Side-chain replacements in a minibinder against the minor tail protein

The target was the minor tail protein, or possibly one domain of it: MSRRLPASDPRVVGGTYFSGYWRMEYVVLEMDTVGDLTWFTVGWQDDRITTHCTAWDPRRDRVISQPSP

The starting binder had 87 residues: HNYPKLGVAAEAHEVGKKIEVEVFVMFKGDKDVKSETVTLSKNKKDSKVFTLDGTTVVAIKDDDGVHVEADHNGETLSVPAPIRPKQ

Computed backbone of the complex, before any changes:
């Protein structure tokens, strides 16, 4: 069984987003699929780098910017 | 950064009067994910501490829901454990 990202999740490598859970902006540095999970490696404004799986919550998460096509 | 390559994820689901919390750890570069499930009380605040693949983990049920705090060699991370329906 796969926990693939839903098509409505806007996140791409290079995009900047706001997390409602962490209440902070982050940039997506890497995305990888391991163990049927999509792992996001993200950079925070204080230079921390973390890796986790999170669902996009459209009620509280926001797109700040994304790479140009 | 010469920061550890630890990844942490969690999800939770209700089973009767309990909440099962599945915690996943993954070290970047490995093609494997280790997991463990712990059980918390649904109707009161609760927590469990355990070690998963060298990472110290606390799974926490509070008034706002379930989350997981992880510590690997001094690096800490807190992630949500969204409650999902059992299939």
């Amino acid at each position: 069984m796969s926990r693939r990202l839903p098509a409505s999740d806007p996140r791409v490598v290079g995009g900047t987003y706001f997390s409602g859970y962490w209440r902070m902006e982050y940039v997506v540095l890497e995305m990888d699929t391991v163990g049927d999970l999509t792992w996001f490696t993200v950079g925070w404004q204080d230079d921390r780098i973390t890796t986790h799986c999170t669902a996009w919550d459209p009620r509280r998460d926001r797109v700040i910017s994304q790479p140009s096509p | 950064h010469n920061y550890p390559k630890l990844g942490v994820a969690a999800e939770a689901h209700e089973v009767g009067k309990k909440i099962e919390v599945e915690v996943f750890v993954m070290f970047k570069g490995d093609k494997d994910v280790k997991s463990e499930t712990v059980t918390l009380s649904k109707n009161k605040k609760d927590s469990k501490v355990f070690t998963l693949d060298g990472t110290t983990v606390v799974a926490i049920k509070d008034d706002d829901g379930v989350h997981v705090e992880a510590d690997h060699n001094g690096e800490t991370l807190s992630v949500p454990a969204p409650i999902r329906p059992k299939q």

All structures and binding changes described here came from computer predictions, not from measurement.

The first step was P82->L, in a binder loop where the proline had no steady target contact. The variant was a better predicted binder and became the template, the design on which further replacements were made. Leucine packed against target T54 and A55, probably because its longer nonpolar side chain reached surface that proline could not.

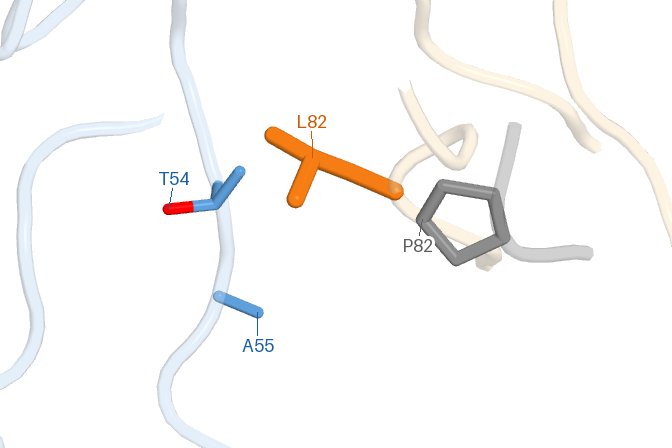
P82->L beside target T54 and A55, with the old side chain gray, the new one orange and target residues blue. These views use one predicted model apiece and draw its polar contacts as dashes; the text counts only contacts that most of the models share.

The second step combined V8->L, F24->Y, L77->V and P80->R. V8 had a backbone hydrogen bond to target T51, F24 lay against target L37 and W39, L77 touched target T50, and P80 rested on target Y21, W22 and T54. The set was expected to hurt badly. The first three positions kept their partners, but R80 held only Y21, and binder S78 and V79 lost their contacts with W22. Disruption of this strand was a plausible cause, although no replacement was isolated.

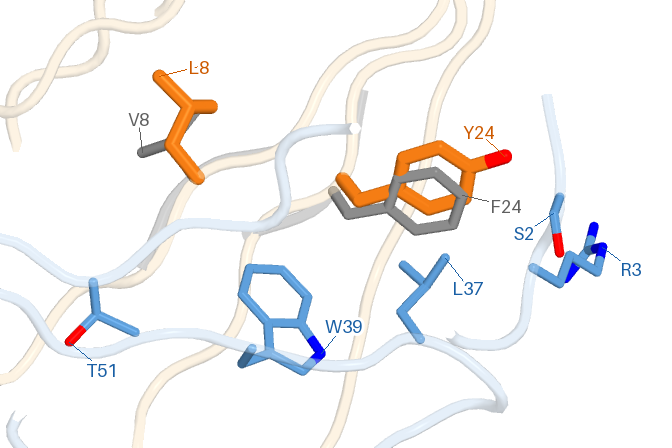
F24->Y and V8->L with target R3, L37, W39 and T51.

Next came M26->R, at a strand position that packed on target V34 and W39. Predicted binding hardly changed, and the template stayed. Arginine preserved the packing and formed a salt bridge with target D32, but binder K31 lost its own bridge to D32, so one charge pair may simply have replaced another.

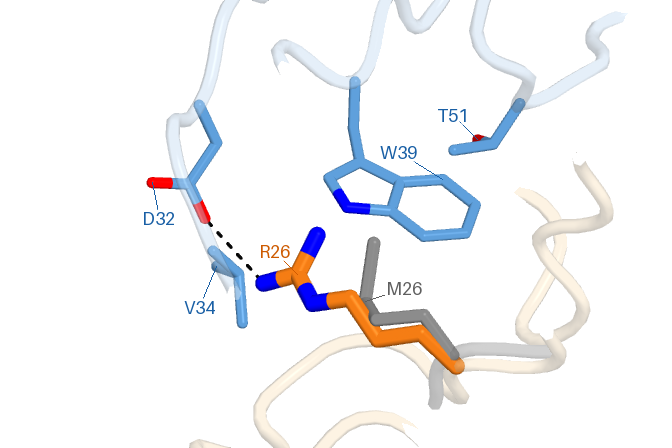
M26->R with target D32, V34 and W39.

G7->N put a side chain on the binder's first strand, where glycine had only grazed target W39 and T51. The result was a much poorer predicted binder. Asparagine packed on both residues and hydrogen-bonded to T51, so the contacts alone did not explain the loss. A side chain here may have crowded the pairing of binder and target strands.

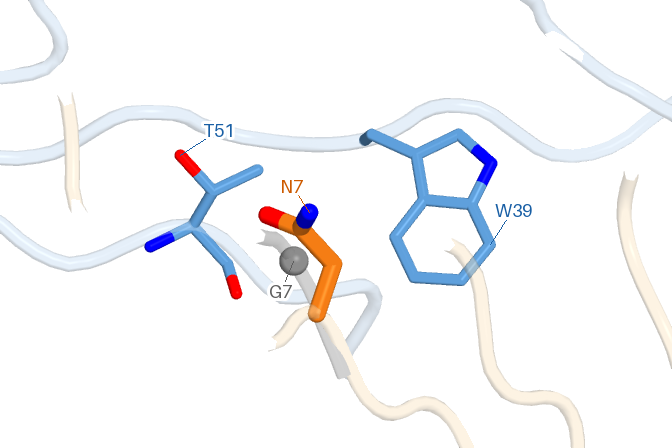
G7->N with target W39 and T51.

Farther along that strand, E11->Q removed the charge from a residue in faint contact with target R3 and L37. It was expected neither to help nor to hurt and was set aside. Glutamine only brushed L37, and the charge had apparently contributed little.

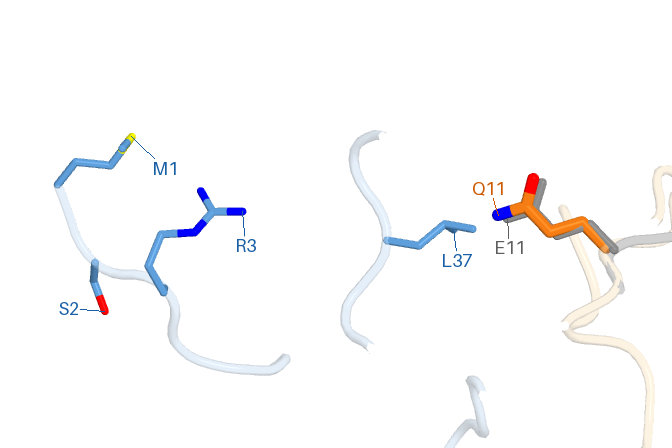
E11->Q with target R3 and L37.

A9->G removed a methyl group that packed on target W39 and C53. This replacement was expected to help, and it entered the template. Glycine scarcely touched either residue, and binder M26 lost target V34, but binder F24 gained target R3 and binder L82 gained target D57. The smaller residue may have let the surrounding surfaces settle together more favorably.

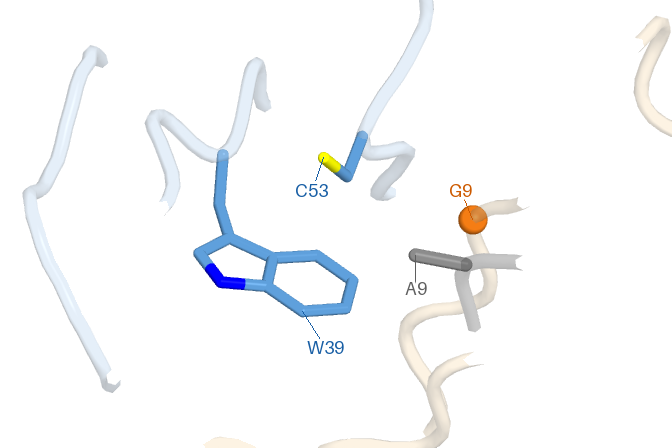
A9->G with target W39 and C53.

The following step, S78->D, altered a strand residue whose backbone hydrogen-bonded to target W22. The prediction was essentially unchanged. Aspartate kept that bond and added packing and a hydrogen bond with target Y21, perhaps gaining no more than it cost to strip water from its charge.

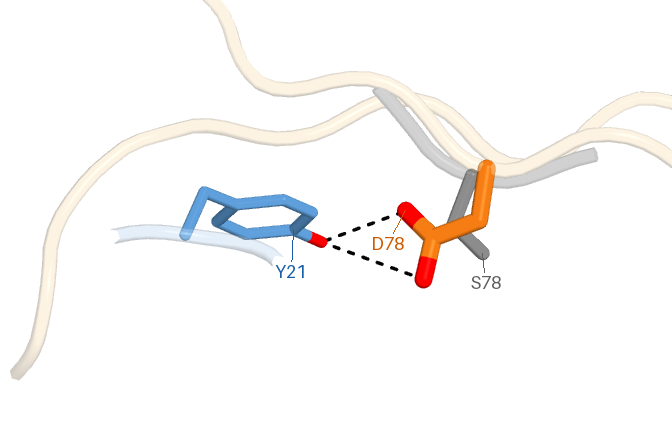
S78->D beside target Y21.

S78->A instead removed the hydroxyl from the same serine. This too left predicted binding about level, and serine was retained. The bond to target W22 survived, although binder L82 lost target D57. Both variants suggested that position 78 worked mainly through its backbone.

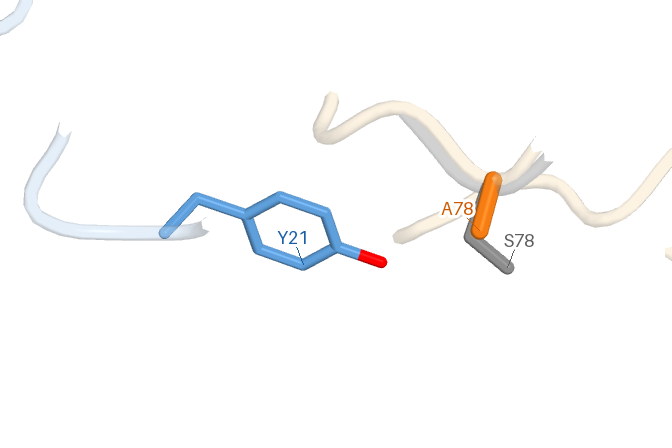
S78->A beside target Y21.

E22->D shortened a binder strand residue that formed a salt bridge with target R3. The variant was neither a better nor a poorer predicted binder. Aspartate had no steady contact, while binder A10 gained a backbone hydrogen bond to target C53. The bridge was either dispensable or offset by the new bond.

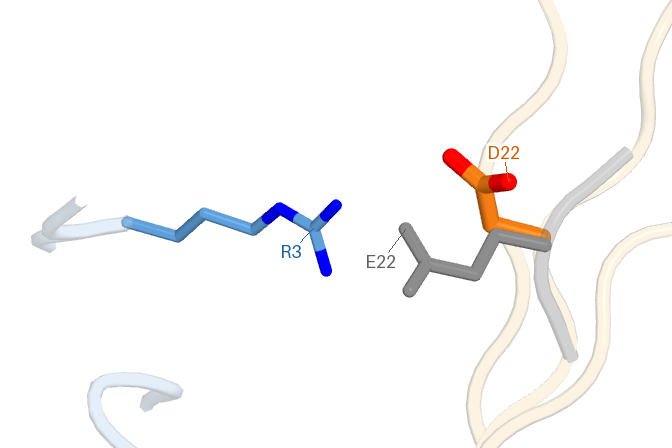
E22->D with target R3.

In a binder loop, K31->T replaced a lysine that just reached target V34. It made no appreciable predicted difference, and the template was again unchanged. Threonine touched V34 just as lightly, as would fit a peripheral position.

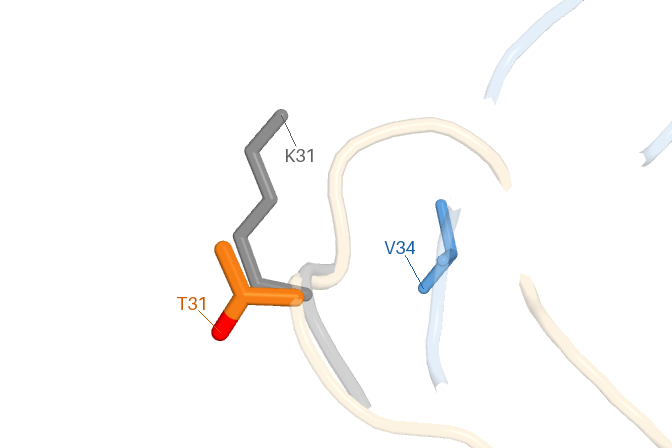
K31->T with target V34.

P80->N exchanged the proline lying on target Y21, W22 and T54 for a polar residue. It was expected to hurt and was dropped. Asparagine retained only Y21. Binder V79 lost target W22 and binder L82 lost target A55, despite gains elsewhere that included a hydrogen bond from binder H67 to Y21. The proline ring probably both fitted the aromatic patch and held its neighbors in place.

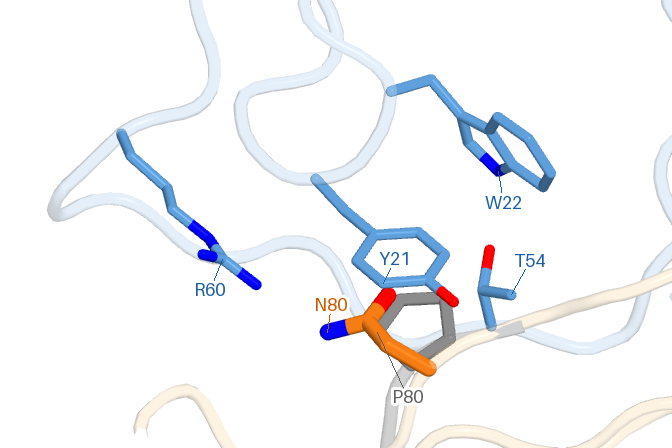
P80->N with target Y21, W22 and T54.

Another step combined L6->E, V8->F, E11->Y and E22->R. L6 had skimmed target T51, V8 had backbone bonds to target T51 and C53, E11 had grazed target R3 and L37, and E22 had paired with R3. Predicted binding stayed about the same, and none was kept. Y11 packed on target L37, C53, T54 and A55, but F8 bonded only to T51 and R22 had no steady partner. With other contacts also shifting, gains and losses may have canceled.

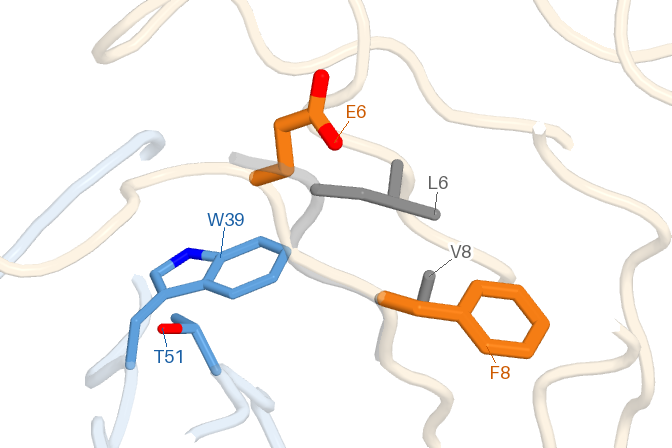
V8->F and L6->E with target W39 and T51.

E11->D shortened the glutamate that lightly touched target R3 and L37. No real change in binding was predicted. Aspartate made no steady contact, further evidence that the interface depended little on this side chain.

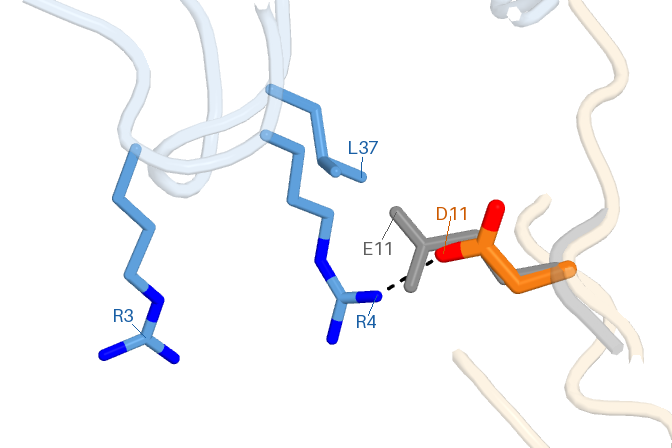
E11->D with target R3 and L37.

G7->F, F24->H, L77->M and P80->L were then made together. G7 had been barely in contact with target W39 and T51, F24 had packed on target R3, L37 and W39, L77 on target T50, and P80 on target Y21, W22 and T54. This was a far poorer predicted binder. F7 pressed on W39 and T51, H24 lost R3, and M77 kept T50. L80 made a backbone hydrogen bond to T54 but packed only on Y21. The blame could not be assigned, although replacing G7 or P80 alone had already been unfavorable.

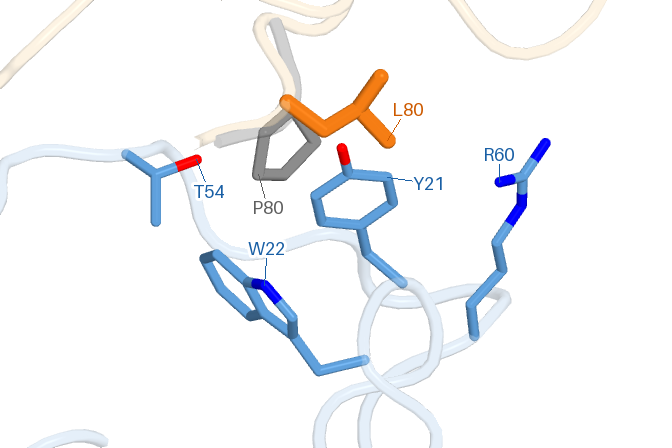
P80->L with target Y21, W22 and T54.

The next step brought together G9->F, M26->I, V33->M and V79->Q. G9 had sat lightly against target W39 and C53, M26 on W39, V33 on target V34 and W39, and V79 on target W22 and H52. The combination was expected to hurt severely. The complex could not be modelled with confidence, so no new contacts could be read. Bulk at position 9 and a polar group at 79 were reasonable suspects, neither tested alone.

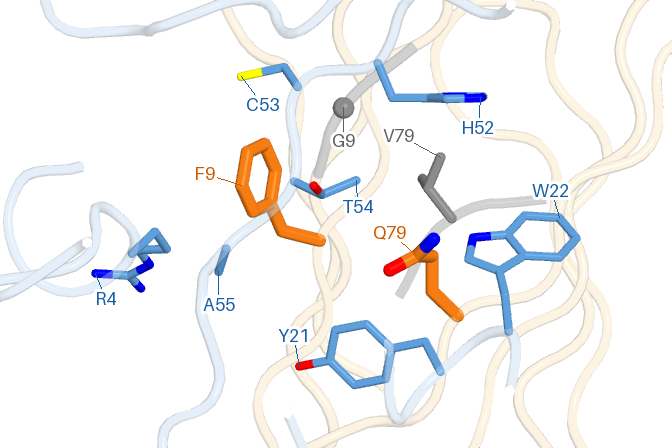
V79->Q and G9->F with target W22, H52 and C53.

M26->R then returned alongside D30->S, V79->I and I83->V. M26 had packed on target W39 and V79 on target W22 and H52, while the loop residues D30 and I83 had no steady contacts. Together they gave a better predicted binder, which became the template. R26 paired with target D32 and packed on target V34 and W39, while I79 extended its packing to target T54. S30 grazed V34, V83 had no steady partner, and binder A10 bonded to the backbone of target C53. Fuller packing at 79 may have contributed, but no single replacement could be credited, and M26->R alone had been neutral on an earlier template.

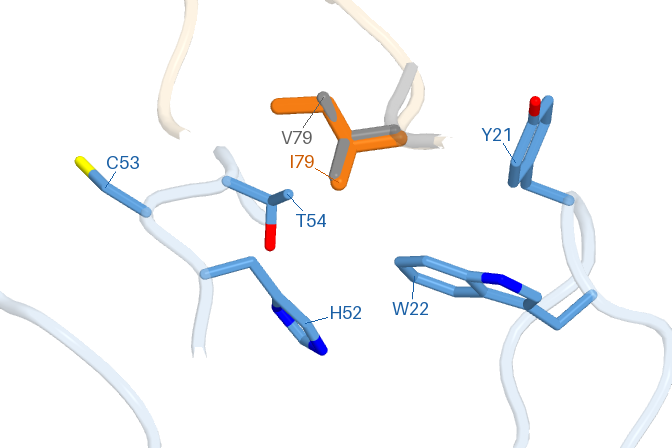
V79->I with target W22, H52 and T54.

This design was the best overall and a far better predicted binder than the start, with a confidently modelled interface. It carried A9->G, M26->R, D30->S, V79->I, P82->L and I83->V.

Its sequence was: HNYPKLGVGAEAHEVGKKIEVEVFVRFKGSKDVKSETVTLSKNKKDSKVFTLDGTTVVAIKDDDGVHVEADHNGETLSIPALVRPKQ

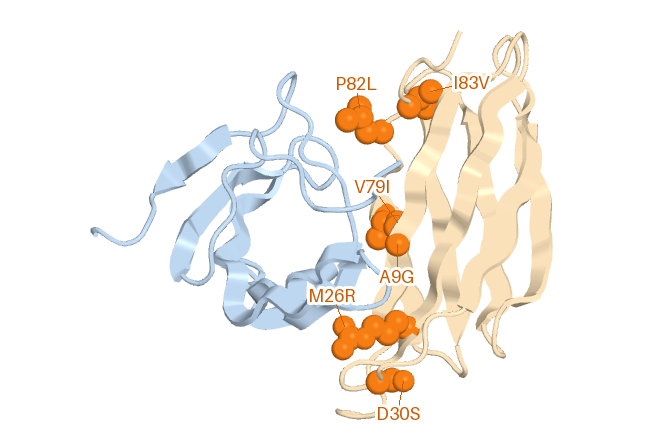
The final complex, with the target pale blue, the binder pale orange and side chains that differ from the start as orange spheres.

For this target, the predictions favored backbone pairing of binder V8 and A10 with target T51 and C53, with glycine at binder positions 7 and 9. Target L37, W39 and V34 were covered by an aromatic F24, the nonpolar stem of R26 and a compact V33, while binder R26 and K28 offered positive charges to target D32 and E30. Around target Y21, W22 and H52, the favored arrangement was nonpolar L77 and I79, a backbone hydrogen bond from position 78, and proline at 80. Leucine at 82 extended the interface over target A55 and D57. Binder positions 11, 22, 31 and 78 tolerated the replacements tried. The predictions argued against adding a side chain at 7, replacing P80 and, less certainly, placing bulk at 9 or a polar residue at 79.